Mutating an antibody Fv against YybR

The starting design is an antibody Fv that rests loops from both VH and VL on a largely helical surface of YybR, an uncharacterized HTH-type transcriptional regulator from Bacillus subtilis. Nothing here was measured: every structure and outcome comes from computational prediction.

Target sequence: MSEKKNIYPNKEGCPVEFTLDVIGGKWKGILFYHMIDGKKRFNEFRRICPSITQRMLTLQLRELEADGIVHREVYHQVPPKVEYSLTEFGRTLEPIVLQMKEWGESNRDVLESYRSNGLVKDQQK

Starting design: VH: QVQLVQSGAEVKKPGASVKVSCKASGYTFKHNARHWVRQAPGQGLEWMGYISFHVPFTKYAQNFQDRVTMTRDTSISTAYMELSRLRSDDTAVYYCAREDDDTGSWAFGYWGQGTTVTVSS VL: DIVMSQSPSSLSASVGDRVTITCKSSQSLYVSVNGKSRLAWYQQKPGKSPKLLIYWASSLYSGVPDRFSGSGSGTDFTLTISSLQPEDFATYYCQQVMFGYTFGQGTKLEIK

Folding the sequences together gives this model.
């Protein structure tokens, strides 16, 4: 019997919304990006992203783990070593995250022009 | 040190199935996927697919998708590849492989010894 | 579907020669996070399993002699053996590991 293809839709949102639920927000794309070249420890993320709080970093990594994107490996030694890496499922997001970086690099000047011409960001989140 | 040990050679008739095993041994616990690669006599390497251990997620190469099934038994660190409806051109050496996590690359640092499958009438 | 093309298909060379083998990808394998490409090189001797030589296009795998080197980025890659040894008689494969796990068709190196 051949394998059935899953045709059930995501919740009520579009597939883009589903993807954003997984990798969206300020931090998840950044954390993902920095695991593309290999495993990382918690404090490495702190150095890469010094403005993230320890609580927020923990939450973001746990959510990525719960979604099957990140693998958390605990080495039972003294002191304990914990490493984070992309799962095989998580690796399927790499092209998307790399494209996000390319767009950001390519369009910084254009975006700054619009922001300078009176479409000023007047709220912060 | 990590070793991948595969099951022994098999001789099959056209239309049958074959199931090859790949057992990981060593002291390091590993969750990495097991990949399967085959090589027909005198031919190049052909990637067939993988099975992830973390979530039972499989990905198969297009030309094998309707005939291959990859499974695993995490309790004995063993992956299996089953190829059905065998044809004579499925005669090949079948390898399992795994990445080396220390590289940060997804390249295959560890390989099984290979399993020869011969399909003949 | 990503295509990996190796050149040449076979070559003969003498001990001590410098040998180059090229590999071309139909899509860029460039990874901006570290400025490297997801390209690997393998050596396979008759009757043996492949062995990893090079990962990230230019990084030498543990235990591989330093006469082997890899270069290139994006779509065009080269494996170089700086001084060919008798034990280097083998078939060499490139592999992309970015959009799946596609091998090149192989390059057979014969030593005169």
């Amino acid at each position: 019997m051949s394998e059935k293809k899953n045709i059930y839709p995501n919740k009520e949102g579009c597939p883009v919304e589903f993807t954003l639920d997984v990798i969206g927000g300020k931090w998840k794309g950044i954390l993902f990006y920095h695991m593309i070249d290999g495993k990382k420890r918690f404090n490495e993320f702190r150095r890469i992203c010094p403005s993230i709080t320890q609580r927020m970093l923990t939450l973001q990594l746990r959510e990525l783990e719960a979604d099957g994107i990140v693998h958390r490996e605990v080495y039972h030694q003294v002191p304990p070593k914990v490493e984070y890496s992309l799962t095989e499922f998580g690796r399927t997001l790499e092209p998307i995250v790399l494209q996000m970086k390319e767009w950001g690099e390519s369009n910084r000047d254009v975006l700054e022009s619009y922001r300078s011409n009176g479409l000023v960001k007047d709220q912060q989140k | 040190q990590v070793q991948l040990v595969q099951s022994g050679a098999e001789v099959k008739k056209p239309g049958a199935s074959v199931k090859v095993s790949c057992k990981a041994s060593g002291y390091t616990f590993k969750h990495n996927a097991r990949h399967w690669v085959r090589q027909a006599p005198g031919q190049g390497l052909e990637w067939m697919g993988y099975i992830s251990f973390h979530v039972p997620f499989t990905k198969y190469a297009q030309n094998f998708q309707d005939r291959v099934t990859m499974t695993r038994d995490t309790s004995i660190s063993t992956a299996y590849m089953e190829l059905s409806r065998l044809r004579s051109d499925d005669t090949a050496v079948y390898y399992c492989a795994r990445e080396d996590d220390d590289t940060g690359s997804w390249a295959f640092g560890y390989w099984g010894q290979g399993t020869t499958v011969t399909v003949s009438s | 579907d990503i295509v990996m093309s190796q050149s040449p298909s076979s070559l003969s060379a003498s001990v001590g020669d410098r040998v180059t083998i090229t590999c071309k990808s139909s899509q860029s394998l460039y990874v901006s996070v570290n400025g490297k490409s997801r390209l690997a090189w393998y050596q396979q001797k008759p009757g043996k399993s492949p062995k990893l030589l090079i990962y990230w296009a230019s990084s030498l795998y543990s235990g591989v002699p330093d006469r082997f080197s890899g270069s290139g980025s994006g779509t065009d890659f080269t494996l170089t053996i700086s001084s060919l040894q008798p034990e280097d008689f083998a078939t060499y494969y490139c592999q992309q590991v970015m959009f799946g796990y596609t091998f090149g068709q192989g390059t057979k190196l014969e030593i005169k």

Numbering is sequential along each chain, and binder residues are marked VH or VL. VH Ala33, Tyr50 and Ser52 surround target Glu88, while VH Glu99 and Asp102 form salt bridges with target Arg91 and Lys39, respectively. VL Val33 lies against target Tyr33, Ile36 and Asp37, and VL Arg38 pairs with target Glu94. Each variant is built on, and compared with, the best design so far.

The first variant combines VH Y50K, VH D101Y and VL S32Y, and is predicted to weaken binding greatly. Originally, VH Tyr50 leans on target Glu88 and VL Ser32 hydrogen-bonds to target Tyr33. The variant cannot be placed reliably, so its contacts offer no explanation.

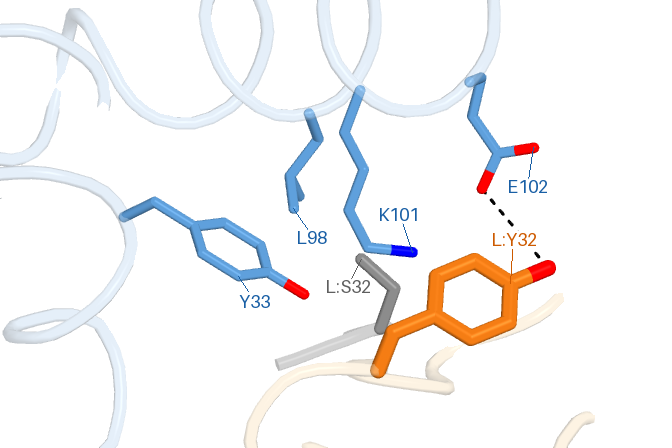
VL S32Y near target Tyr33, Leu98 and Lys101, with the old side chain gray, the new one orange and target residues blue. These views use one predicted model apiece and draw its polar contacts as dashes; a bond that most other predictions lack is treated as absent in the text.

VH N32Y, VH D101E and VL S32Y together rank far worse, again without a dependable pose. Both original VH residues only graze the target. The repeated VL tyrosine is a suspect, but neither variant isolates it.

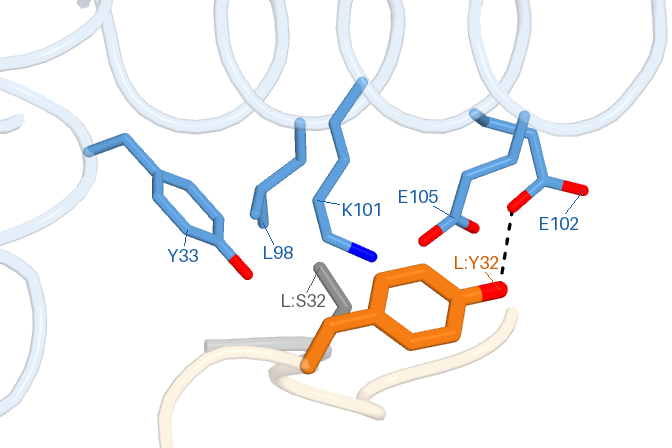
VL S32Y beside target Tyr33, Leu98, Lys101, Glu102 and Glu105.

VH A33Y, VH E99H and VL Y30V are expected to reduce affinity. The new VH tyrosine reaches target Thr87 and Glu88, but VH His99 loses the salt bridge to target Arg91, and VL Val30 gives up a faint contact with target Leu98. Hydrogen bonds from VH His31 and Ser52 also disappear, so the losses plausibly outweigh the gains.

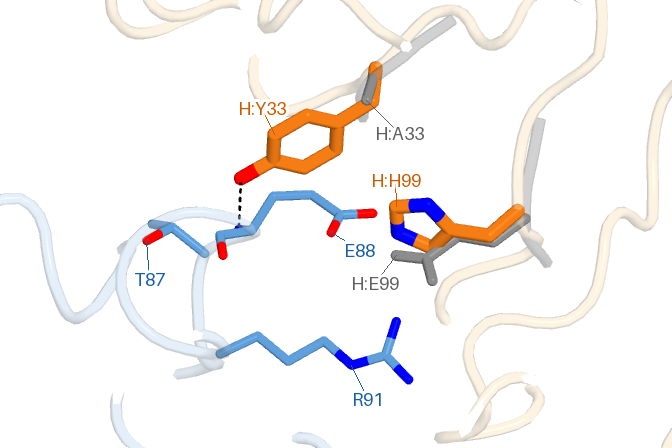
VH A33Y and E99H with target Thr87, Glu88 and Arg91.

VH H31N, VH W106Y and VL S32P are predicted to strengthen binding, and all are carried forward. VH Asn31 keeps a hydrogen bond to target His71 but drops the one to Glu73. VH Tyr106 lies against target Arg91 and Glu94, as tryptophan did, and adds a hydrogen bond to Glu94, a natural partner for its hydroxyl. VL Pro32 trades the hydrogen bond to target Tyr33 for nonpolar contact with Leu98, still touching Lys101. Any of these may contribute.

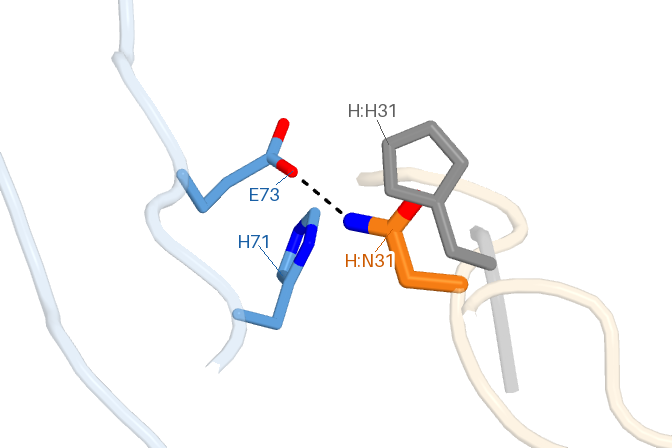
VH H31N with target His71 and Glu73.

The variant with VH A33K, VL V33F and VL Y101Q is predicted to be strongly deleterious. It enlarges small side chains that sit directly against the target and removes VL Tyr101, which hydrogen-bonds to target Arg91. Crowding is possible, but there is no trustworthy pose to confirm it.

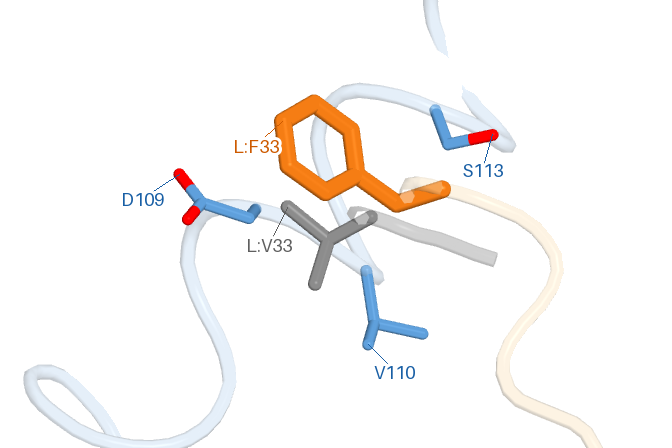
VL V33F near target Asp109, Val110 and Ser113, with the previous binder overlaid on the new pose.

VH H54W, VH Y106E and VL W56Y are expected to hurt badly. The replaced rings contact target His71, Arg91 with Glu94, and Asp37, respectively. Glutamate beside target Glu94 could be repelled, although the variant's placement is too uncertain to tell.

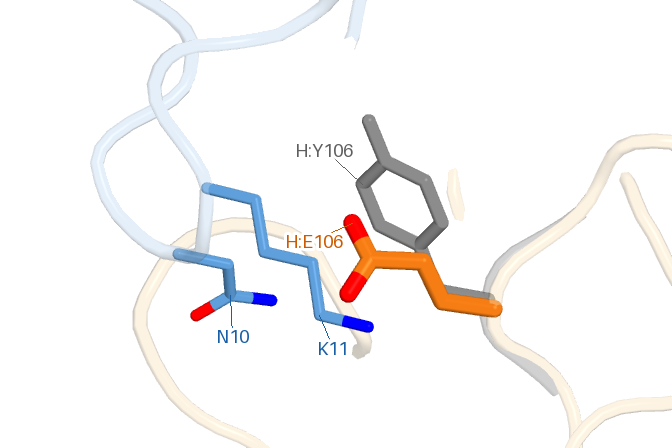
VH Y106E near target Asn10 and Lys11, with the previous binder overlaid on the new pose.

Combining VH N32Y, VL V31Y and VL P32N ranks far worse. The first two positions barely engage the target, whereas VL Pro32 rests on target Leu98 and Lys101. No convincing pose emerges, leaving the cause open.

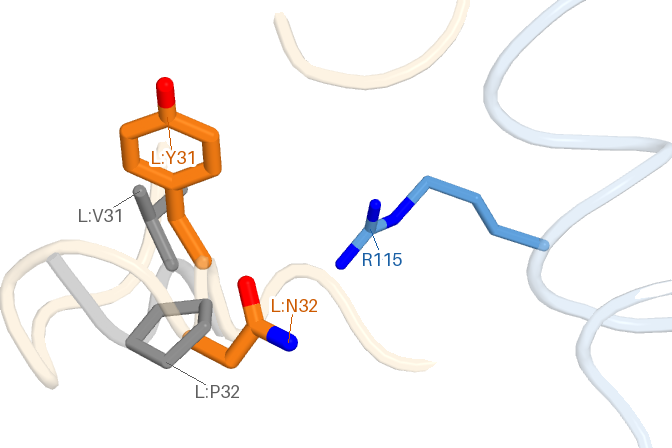
VL P32N and V31Y near target Arg115, with the previous binder overlaid on the new pose.

VH F57H, E99G and D102Q are predicted to weaken binding. VH His57 still touches target Phe89 but no longer Glu88. The glycine abandons target Arg91, and the glutamine turns the salt bridge with target Lys39 into a hydrogen bond. Lost charge pairing is a likely contributor.

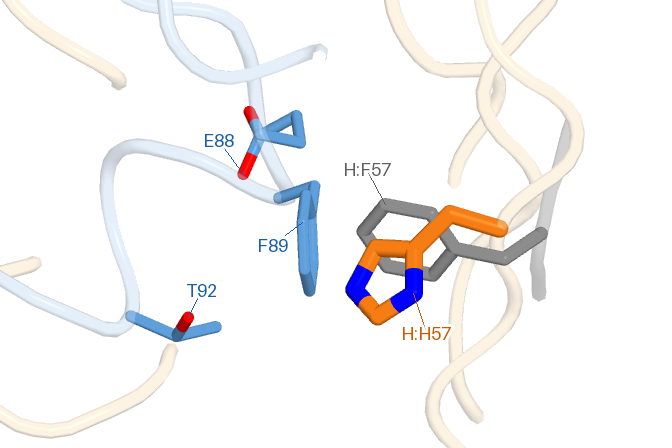
VH F57H with target Glu88, Phe89 and Thr92.

VH F29S, H54N and Y106W are predicted to be neutral together, and are not kept. VH Ser29 makes no lasting contact, VH Asn54 stays against target His71, and VH Trp106 retains its packing but lacks the hydrogen bond to target Glu94. New contacts between VH Lys30 and target Tyr75 may offset the losses.

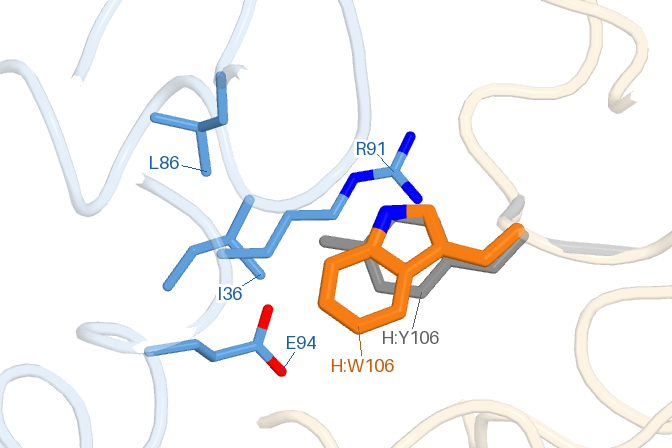
VH Y106W among target Ile36, Leu86, Arg91 and Glu94.

VH S52N, VH E99D and VL P32V are expected to reduce affinity sharply. The replaced residues touch target Glu88, pair with target Arg91, and rest on target Leu98 and Lys101, respectively. Aspartate keeps the charge of glutamate but has a shorter reach; with no reliable pose, it is unclear whether that matters.

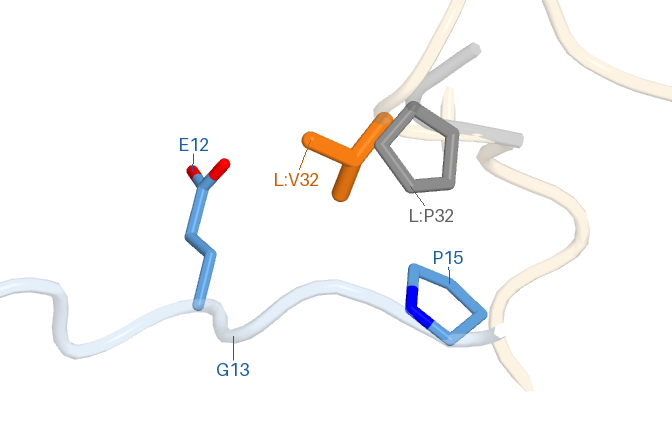
VL P32V near target Glu12, Gly13 and Pro15, with the previous binder overlaid on the new pose.

VH F29S alone is expected to enhance affinity, and joins the best design so far. The phenylalanine has no stable target contact and the serine only brushes target Glu73, but VH Asp101 gains a salt bridge to target Lys39. The benefit may therefore be indirect, through how the loops settle. Its earlier companions, VH H54N and Y106W, apparently mask it.

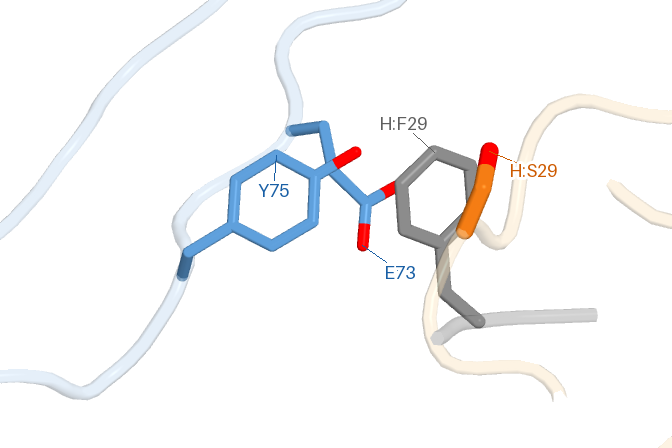
VH F29S with target Glu73 and Tyr75.

VH V55I ranks slightly worse. Valine touches target Gly68 and Thr87, while the longer isoleucine keeps Thr87 and exchanges Gly68 for Phe89. Elsewhere, VL Pro32 loses contact with target Lys101, suggesting that the extra carbon nudges the overall fit.

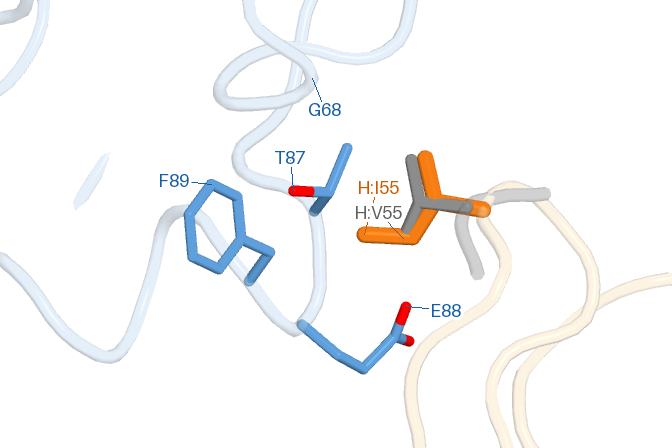
VH V55I among target Gly68, Thr87, Glu88 and Phe89.

VH E99Q is predicted to be deleterious. Glutamine has nearly the shape of glutamate but no charge, and the salt bridge to target Arg91 gives way to a faint contact with target Glu88. VH Ser52 also lets go of Glu88, and VL Arg38 ends up near the like-charged target Arg91. This single mutation is the clearest sign that the negative charge matters here.

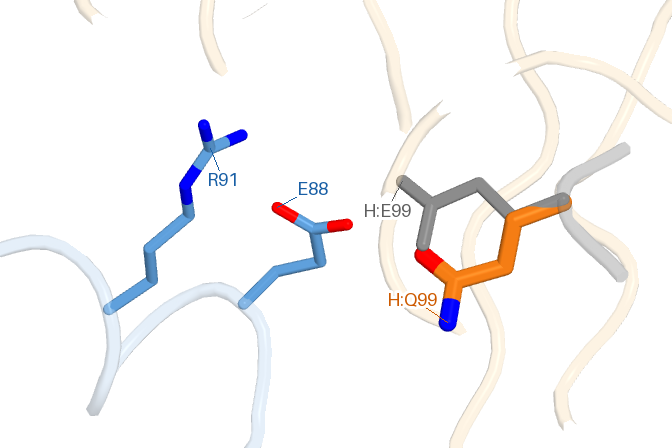
VH E99Q with target Glu88 and Arg91.

VL P32W is predicted to weaken binding greatly. Tryptophan stays against target Lys101 but loses Leu98, and the salt bridge from VH Asp101 to target Lys39 disappears. Since asparagine and valine also appear here in much poorer variants, proline may contribute by shaping the loop as well as by its compact fit.

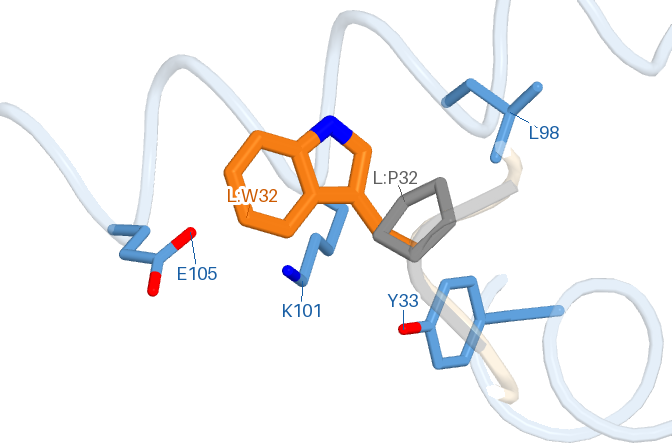
VL P32W beside target Tyr33, Leu98, Lys101 and Glu105.

VH K30Y, F57M and D101Y rank slightly better, and are kept. VH Tyr30 lies against target His71, where lysine has no lasting contact, and the flexible VH Met57 preserves the phenylalanine's packing with target Glu88, Phe89 and Thr92. VH Tyr101 exchanges the salt bridge with target Lys39 for a hydrogen bond to Glu88. VH Asn31 and Asn32 also gain hydrogen bonds to target Glu88, while VH Tyr50, Ser52 and His54 each lose a contact. These trades fit a small net gain that cannot be assigned to any one mutation.

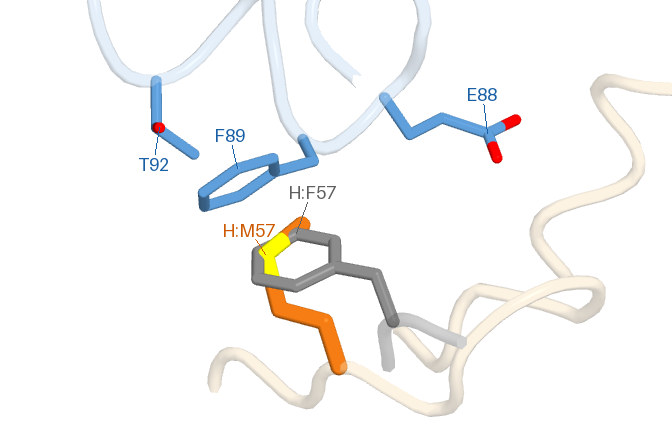
VH F57M with target Glu88, Phe89 and Thr92.

This variant is the best overall, carrying VH F29S, K30Y, H31N, F57M, D101Y and W106Y with VL S32P. It ranks far better than the starting design, and its interface is predicted with confidence.

Final design: VH: QVQLVQSGAEVKKPGASVKVSCKASGYTSYNNARHWVRQAPGQGLEWMGYISFHVPMTKYAQNFQDRVTMTRDTSISTAYMELSRLRSDDTAVYYCAREDYDTGSYAFGYWGQGTTVTVSS VL: DIVMSQSPSSLSASVGDRVTITCKSSQSLYVPVNGKSRLAWYQQKPGKSPKLLIYWASSLYSGVPDRFSGSGSGTDFTLTISSLQPEDFATYYCQQVMFGYTFGQGTKLEIK

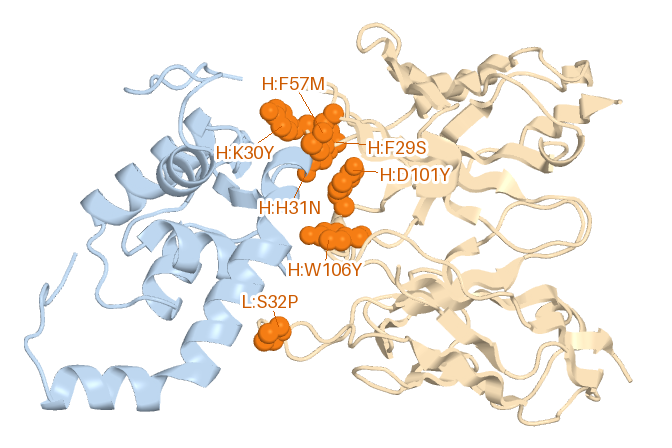
The final complex, with the target pale blue, the binder pale orange and side chains that differ from the start as orange spheres.

The predictions favor a binder that surrounds target Glu88 with hydrogen bonds and close packing, here from VH Asn31, Asn32, Ala33, Ser52 and Tyr101. They favor glutamate at VH 99 for target Arg91 and, less certainly, aspartate at VH 102 for target Lys39. Target Glu94 is met by VH Tyr106 and VL Arg38, and target Phe89 by a nonpolar side chain at VH 57. Compact VL Pro32 and Val33 suit the surface around target Leu98 and Tyr33, while serine is preferred to phenylalanine at VH 29, on the rim.

The changes most clearly to avoid are removing the charge at VH 99 and putting a bulky ring at VL 32. Larger side chains at VH 32, VH 33 or VL 33 and an acid at VH 106 also look risky, although they appear only alongside other mutations.